# Substitutions in a minibinder against a Morganellaceae adhesin

The starting design was an 88-residue helical minibinder, set against an adhesin from Morganellaceae whose sequence here may be just one domain. Nothing was measured in the lab: every structure and outcome was computed.

Target: MFKYICALSVLLSGYSFSAVNNNDTGLYRDNNYNVLALAGGYNCGVYSLPKNIENIDDYNNVRIGSAVVEITPYSGDNSVMVNVNLDTGVTVTSPRLPVVNKSSTGTIYAVKNEDLFFMYGATESEGIGIFIQDEREGSEKSLRIAGCKYAKE

Starting design: MNKIDIIIAVLLFLLIMMYDFIAEAEKDDGDDDFDVDVDDDDETLEDLIEEAEELEEAMSKGNVDKKKLFKKIIKNLKKVFKYKKKQQ

Backbone model:
């Protein structure tokens, strides 16, 4: 009999992170302990992407700007829309982003097609993050948005 | 998105989430022995899904060697791109 296995499961369940909203990152957990982020506005940094994703030395954390991000949920299907307002005056608006992965370490929403790879995620370790790649022929434009702080407005 | 693209999205997001940590880990020898060995030609899609899930779980652990995790994520990403190319 595995009475103690059941007790361990209860202890692990009782040891979940609080469902309390994080006042700075906007993170919370749902009833299944998946990490999610509050809808609304975030103030974020814009960072360089590595020139070669396989080269660890290209992973520098150089901030190149700032952005205001707005996360808007859709009811009924757990998708969101993400609007990014760059400090350059440029606005990037996602299509509807469905959930593609949901776990206790993070939740990822993404769309990938011939024109666009748009990915938004909520993680315990990094808060929310956004990756945007323009996939159109000849384009090499990409954006990484991170270091986000929840802004009630 | 098909399953292959979902695996790519997960692996890329894990990699991007390690960004600040990797930058702090500094210069070690990462590139020299990295260039290689993506020859698991017999892996199925289910194998690739399982490997991505294992990497996701490893990311959540507090005492994991993040440099090794980075290398494994890159290796798996190469496997997935190779698998996707074969499907064409």

The binder's first helix lay across the target's strands, with its Phe13 against target Ile108, Met119 and Gly121, and its Ile16 against target Phe131 and Arg144. On the second helix, binder Glu56 hydrogen-bonded to target Asn101 and Ser103. The third helix met the target loop carrying Glu54, Ile56 and Tyr59.

## Ile16 to Tyr, Ala23 to Leu

Binder Ile16 rested on target Phe131 and Arg144, while Ala23 grazed the loop around target Asn61. The variant's predicted affinity was about unchanged, and the starting design was kept. Tyr16 added a hydrogen bond to target Arg144 involving the backbone, but the pose shifted and other loop contacts were lost, perhaps cancelling the benefit.

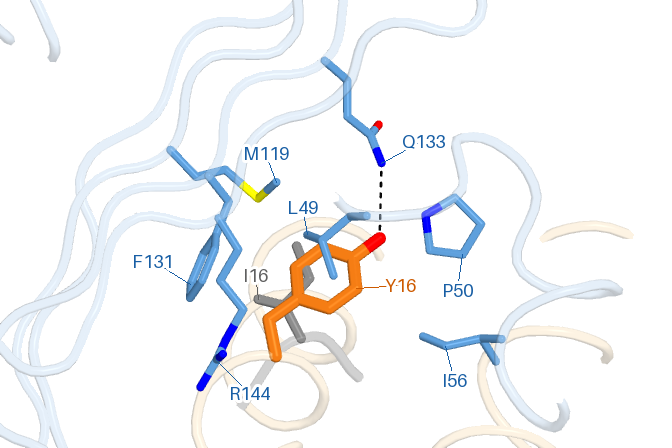
Ile16 to Tyr near target Phe131, Gln133 and Arg144, with the old side chain gray, the new one orange and target residues blue. These views use one predicted model apiece and draw its polar contacts as dashes; only those that persist from model to model count as bonds in the text.

## Val10 to Thr, Ile16 to Tyr, Ala23 to Leu, Glu56 to Gln

The same pair returned with substitutions at Val10, which touched target Asn101 and Ile108, and Glu56, which bonded to target Asn101 and Ser103. Prediction placed this design above the start, and all four were carried forward. Tyr16 now reached target Leu49 and hydrogen-bonded to Gln133, and Leu23 settled against target Asn61. Thr10 kept target Ile108, and Gln56 kept target Asn101. Since the pair alone had been neutral, the gain probably needed Thr10, Gln56 or both.

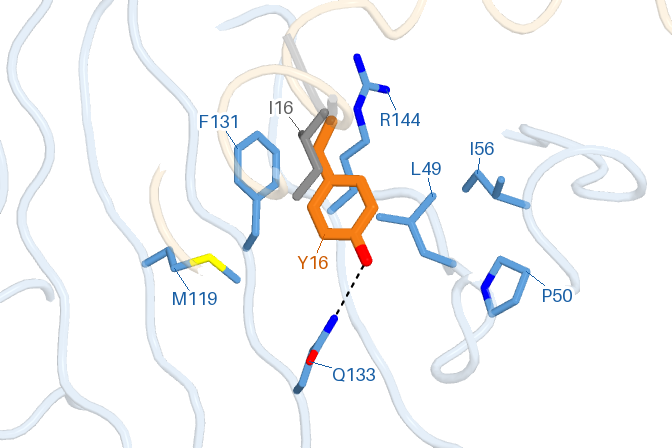
Ile16 to Tyr among target Leu49, Phe131, Gln133 and Arg144.

## Ala9 to Val, Ile74 to Phe

Ala9 sat on target Phe117 and Met119, and third-helix Ile74 brushed target Ile56 and Asp57. Against the best design so far, the predicted outcome was a wash, and neither was kept. Val9 added target Val100 and Phe74 found target Ile53, but binder Met1 left its strand, suggesting a trade of contacts.

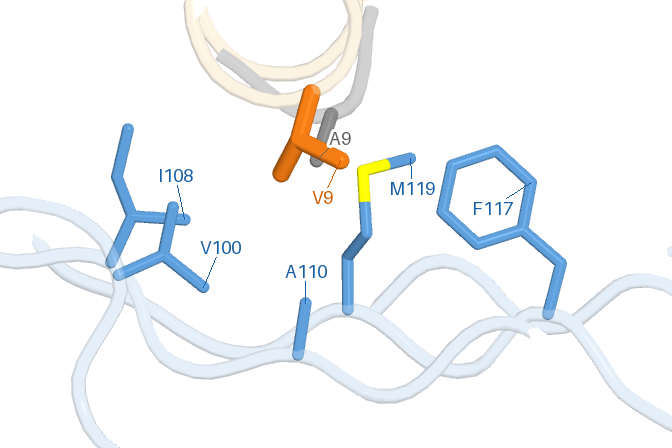
Ala9 to Val beside target Val100, Phe117 and Met119.

## Asp5 to Glu, Leu15 to Lys, Lys27 to Leu, Gly30 to Ser

Asp5 lay against target Lys112 and Leu15 against target Ile56, while loop residues Lys27 and Gly30 had no lasting partner. The set amounted to a large downgrade in predicted binding and was dropped. No reliable pose emerged. Putting charged Lys15 against a hydrophobic loop residue is a plausible cause, though it was not isolated.

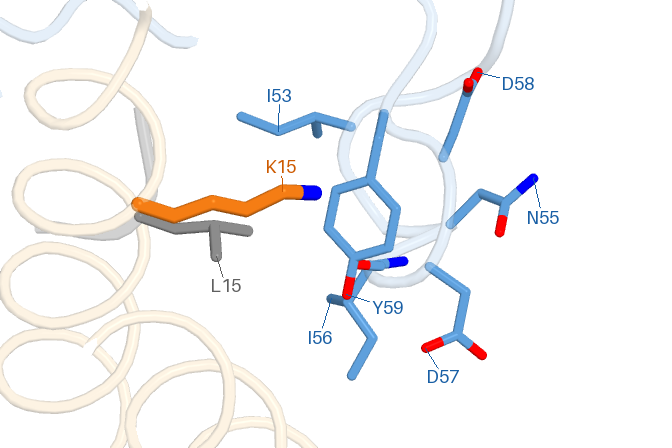
Leu15 to Lys near target Ile53, Ile56 and Tyr59.

## Leu12 to Lys, Phe70 to Tyr

Leu12 leaned on target Phe117, and Phe70 skimmed target Ile56 and Asp57. With these substitutions the binder was predicted to hold the target more firmly, and this became the best design so far. Lys12 hydrogen-bonded to target Gln133, while Tyr70 stayed peripheral. Lysine may suit a spot where nonpolar surface meets a polar partner, but the credit cannot be divided.

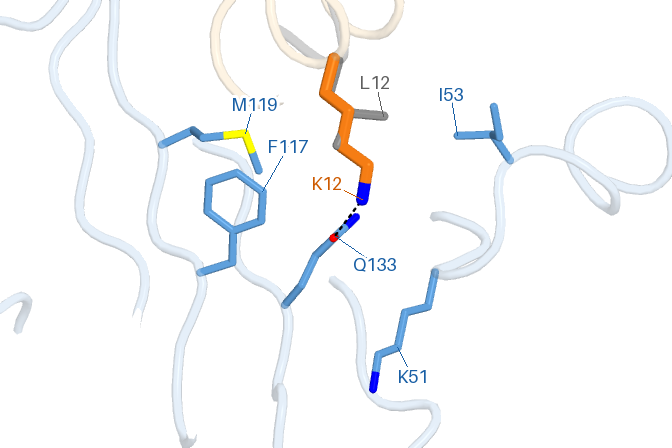
Leu12 to Lys near target Phe117 and Gln133.

## Leu15 to Ile, Tyr16 to Leu

Leu15 touched target Ile56, while Tyr16 packed against target Leu49 and Phe131 and bonded to Gln133 and Arg144. Predicted affinity fell sharply, and both were discarded. The binder had no dependable placement. Losing tyrosine's reach and hydroxyl seems the likelier cause, although the starting design had docked with an aliphatic residue there.

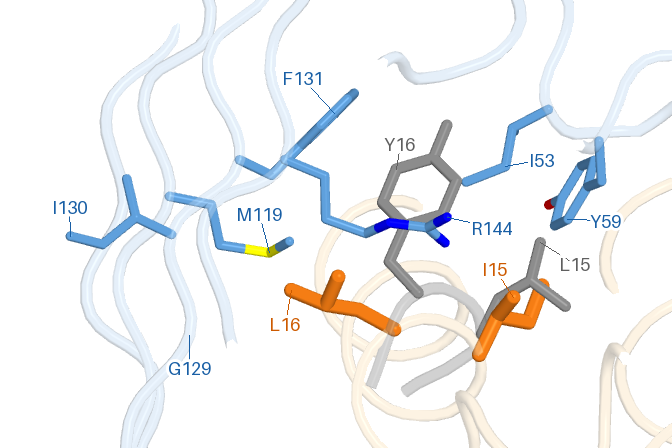
Tyr16 to Leu and Leu15 to Ile near target Ile53, Phe131 and Arg144.

## Tyr19 to Arg, Phe21 to Tyr, Lys84 to His

Tyr19 packed against target Ile56 and Tyr59 and hydrogen-bonded to their backbone. Phe21 grazed target Glu126, and Lys84 sat near the like-charged target Lys112. The computed ranking put this design far below the best so far, which stood. Arg19 left the loop for target Tyr47 and Arg144, while Tyr21 and His84 found no steady partner. Lost loop packing and repulsion between the arginines probably contributed.

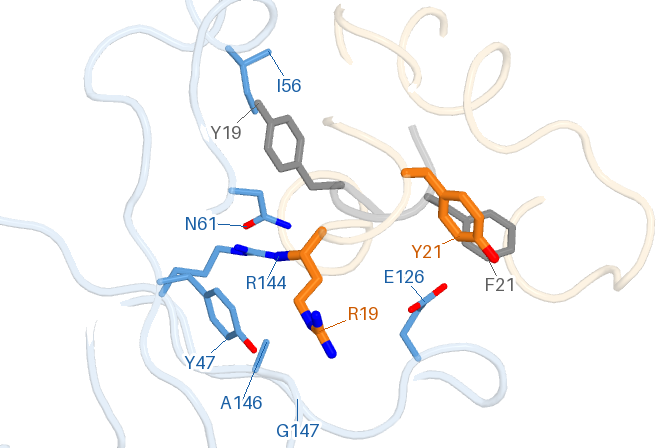
Tyr19 to Arg and Phe21 to Tyr with target Tyr47, Ile56, Glu126 and Arg144.

## Tyr16 to Arg, Met17 to Trp, Tyr70 to Phe, Leu77 to Glu

Tyr16 occupied its site by target Phe131, and Met17 covered the target from Thr123 to Phe131. Tyr70 brushed target Ile56 and Asp57, and Leu77 touched target Ile53. The predicted outcome was a heavy loss, and nothing was retained. No trustworthy pose remained to explain it. Earlier designs had accommodated Phe70, so suspicion falls on bulky Trp17 or the two charges placed at nonpolar contacts.

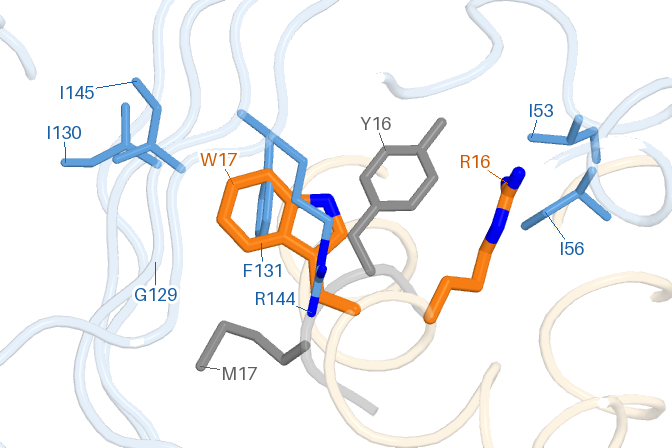
Met17 to Trp and Tyr16 to Arg, overlaid on the earlier design's pose, near target Gly129, Phe131 and Arg144.

## Ile6 to Lys, Tyr19 to Ile

Ile6 rested on target Val100, and Tyr19 held the loop at target Ile56 and Tyr59. The pair was an upgrade to predicted binding, and both were carried forward. Lys6 still touched target Val100. Ile19 gave up the backbone bonds but packed against target Pro50, Ile56, Tyr59 and Arg144. Nonpolar fit may matter more there than hydrogen bonding, though Lys6 could also have helped.

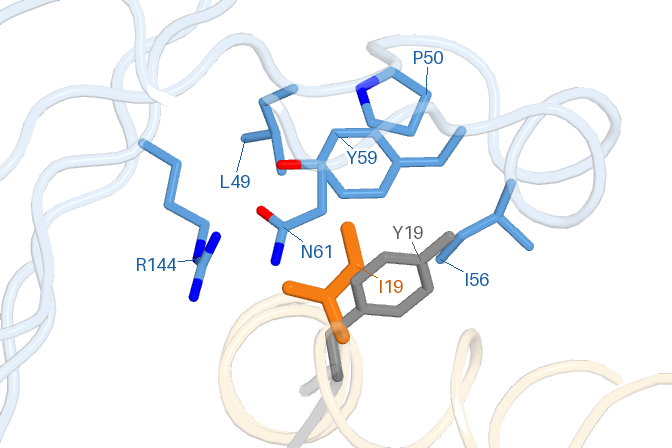
Tyr19 to Ile among target Pro50, Ile56, Tyr59 and Arg144.

## Asp20 to Phe

Asp20 hydrogen-bonded to target Asn61 and formed a salt bridge with target Arg144. With phenylalanine, the modelled binder held the target far less firmly, so aspartate stayed. Phe20 only skimmed target Asn61. This lone substitution removed both polar interactions, which suggests that the site favors a small acidic group.

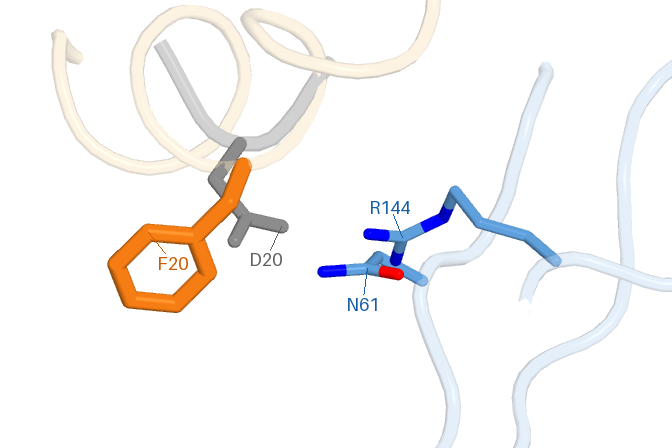
Asp20 to Phe beside target Asn61 and Arg144.

## Asp5 to Ser, Met17 to Trp, Asp20 to Asn

Asp5 touched target Lys112, Met17 lay over target Thr123, Glu126, Ile128 and Phe131, and Asp20 paired with target Asn61 and Arg144. The variant showed a large loss of predicted affinity and was set aside. It had no credible pose. Trp17 had now appeared in two such designs, but removing two acidic groups near positive target residues could also be responsible.

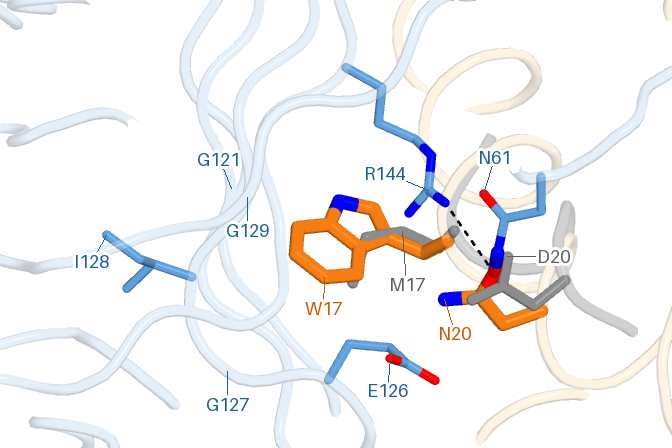
Met17 to Trp and Asp20 to Asn near target Asn61, Glu126 and Arg144.

## Ala9 to Asp, Lys12 to Gln

Both old residues touched target Phe117, and Lys12 also bonded to target Gln133. Prediction placed the design far beneath the best so far, and it was dropped. Its position on the target was uncertain. Alanine and valine had both fitted at position 9, so a carboxylate against the aromatic ring is the likelier problem, although Gln12 was not cleared.

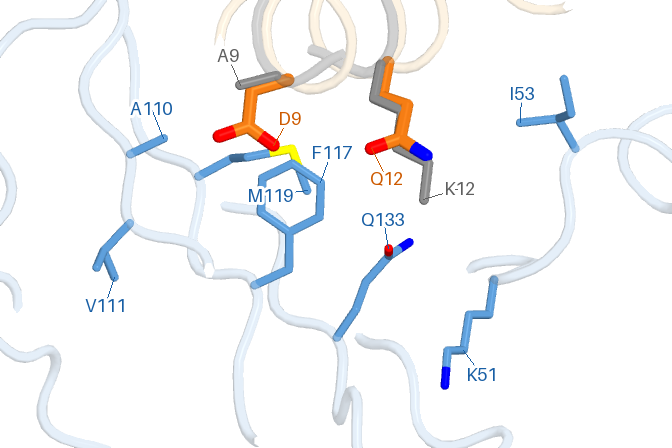
Ala9 to Asp and Lys12 to Gln, overlaid on the earlier design's pose, near target Phe117, Met119 and Gln133.

## Phe21 to Ser

Phe21, on the first helix, had no steady partner on the target. The predicted outcome was a gain, making this the best design so far. Ser21 hydrogen-bonded to target Glu126 and Tyr16 reached target Pro50 and Met119, though Lys12 lost its bond to target Gln133. A small polar group probably suited this acidic edge better than an idle ring.

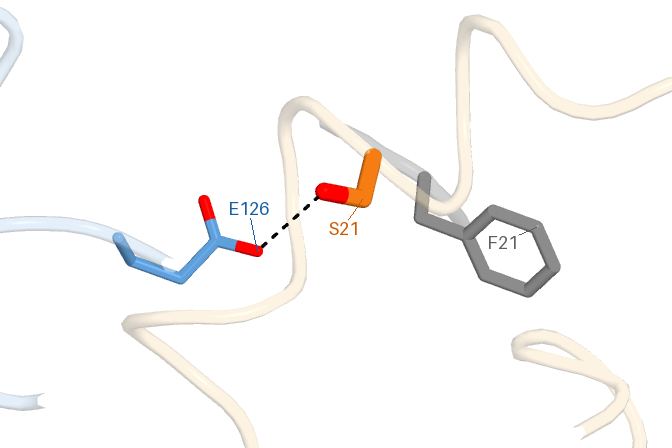
Phe21 to Ser beside target Glu126.

## Phe34 to Val, Ile74 to Val

Loop residue Phe34 made no consistent target contact, while Ile74 touched target Ile53 and Glu54. The pair was neutral for predicted binding and was not kept. Val34 stayed unengaged, and Val74 retained only target Glu54 as Leu15 and Tyr70 picked up target Ile53. With the earlier Phe74 result, this suggests that position 74 tolerates different nonpolar sizes.

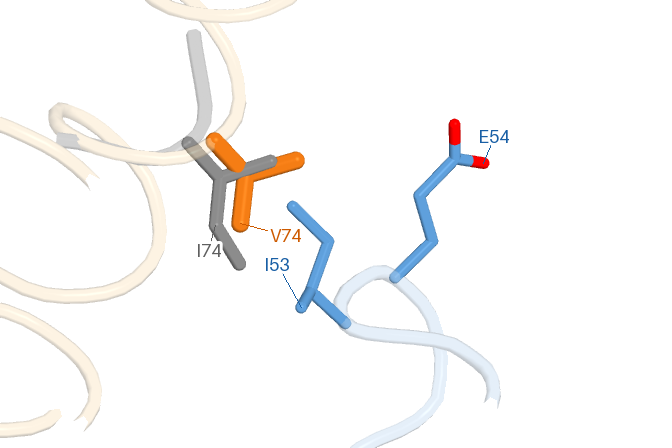
Ile74 to Val beside target Ile53 and Glu54.

## Leu15 to Ile, Met17 to Ala, Lys71 to Arg

Leu15 now only grazed target Ile53, Met17 spanned target Thr123, Glu126, Ile128 and Phe131, and Lys71 had no regular partner. The new binder was predicted to grip the target more firmly, and all three were adopted. Ile15 packed against target Ile53, Ala17 kept target Glu126 and Phe131, and Arg71 remained free. Lys12 regained its bond to target Gln133, while Ser21 lost its own to target Glu126. Less bulk at position 17 may have let the helix seat better. Tolerance of Ile15 here also points to Leu16 in that pair's earlier loss.

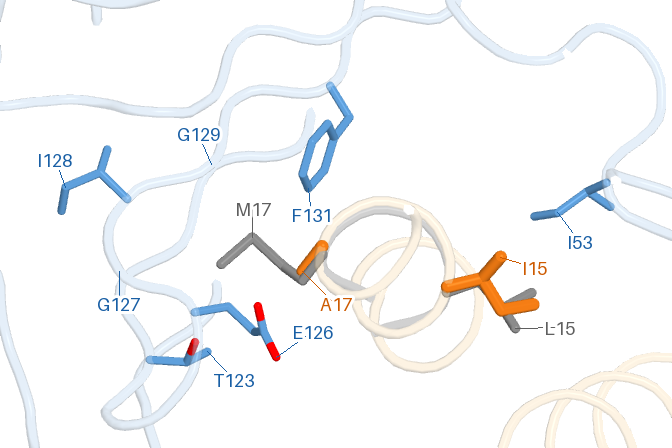
Met17 to Ala and Leu15 to Ile near target Ile53, Glu126 and Phe131.

## Ile22 to Asp, Leu77 to Glu

Ile22 rested on target Ile56, and Leu77 lightly touched target Ile53. Predicted affinity dropped steeply, and both were rejected. Asp22 lost its hold on the target, while Glu77 remained marginal. Both put acidic groups where nonpolar ones had faced a loop already carrying target Glu54 and Asp57, which may have been unfavorable.

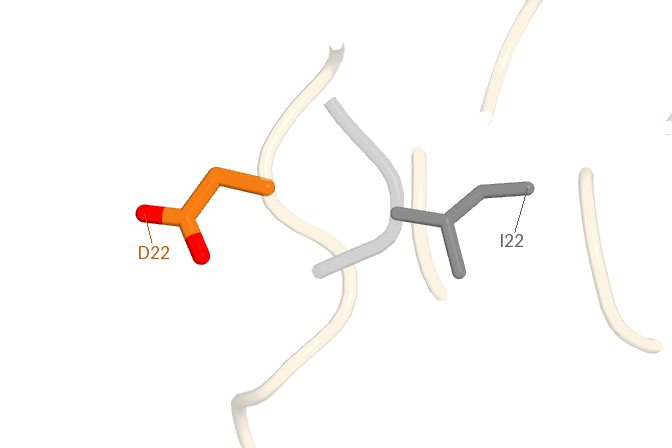
Ile22 to Asp, with the old binder overlaid on the new pose and no target residue near enough to draw.

## Lys6 to Pro, Gln56 to Arg

Lys6 touched target Val100, and Gln56 hydrogen-bonded to target Asn101 and Ser103. The computed ranking put the design below the best so far, and neither was kept. Pro6 still met target Val100, and Arg56 added a bond to target Thr105. However, Asp5, Thr10 and Lys12 each lost a target interaction, so proline may have disturbed the first helix.

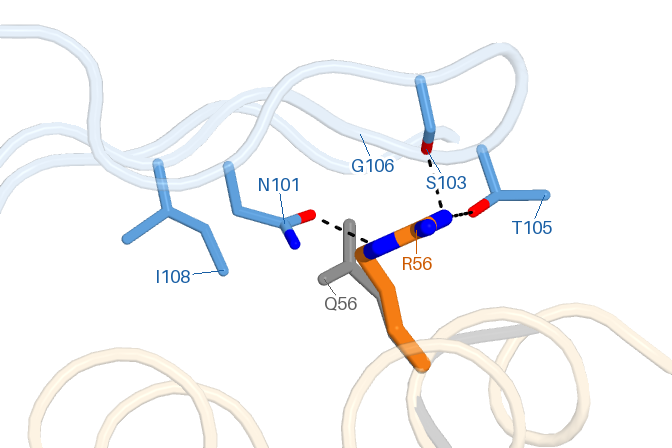
Gln56 to Arg near target Asn101, Ser103 and Thr105.

## What this target wants from a binder

The best design overall was the one that introduced Ile15, Ala17 and Arg71. Its predicted binding was far better than the start's, and its interface was modelled with confidence.

Final design: MNKIDKIIATLKFLIYAMIDSILEAEKDDGDDDFDVDVDDDDETLEDLIEEAEELQEAMSKGNVDKKKLYRKIIKNLKKVFKYKKKQQ

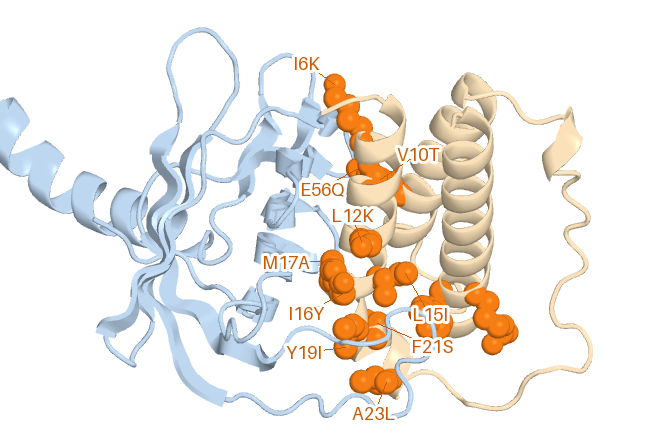
The whole final complex, with the target pale blue, the binder pale orange and side chains differing from the start as orange spheres.

The predictions favored an interface carried by the binder's first helix. Phe13, never varied, covered the strands from target Ile108 to Phe131, and Tyr16 filled the site by target Leu49, Pro50, Ile53 and Phe131. Position 9 suited a small nonpolar residue against target Phe117, and position 17 accepted alanine. Aliphatic residues at 15, 19, 22 and 23 met the loop around target Ile53 and Ile56, supported by third-helix Tyr70 and Ile74.

Around this core, the favored designs had polar partners: Asp20 for target Asn61 and at times Arg144, Lys12 for target Gln133, and Thr10 and Gln56 for target Asn101. Serine was preferred at position 21, although its hydrogen bond did not persist. Only the preferences at 20 and 21 rested on single substitutions.

The predictions argued against phenylalanine at 20. Less certainly, because other substitutions came with them, they disfavored charges at 9, 15, 16, 19, 22 and 77, leucine at 16, tryptophan at 17 and proline at 6.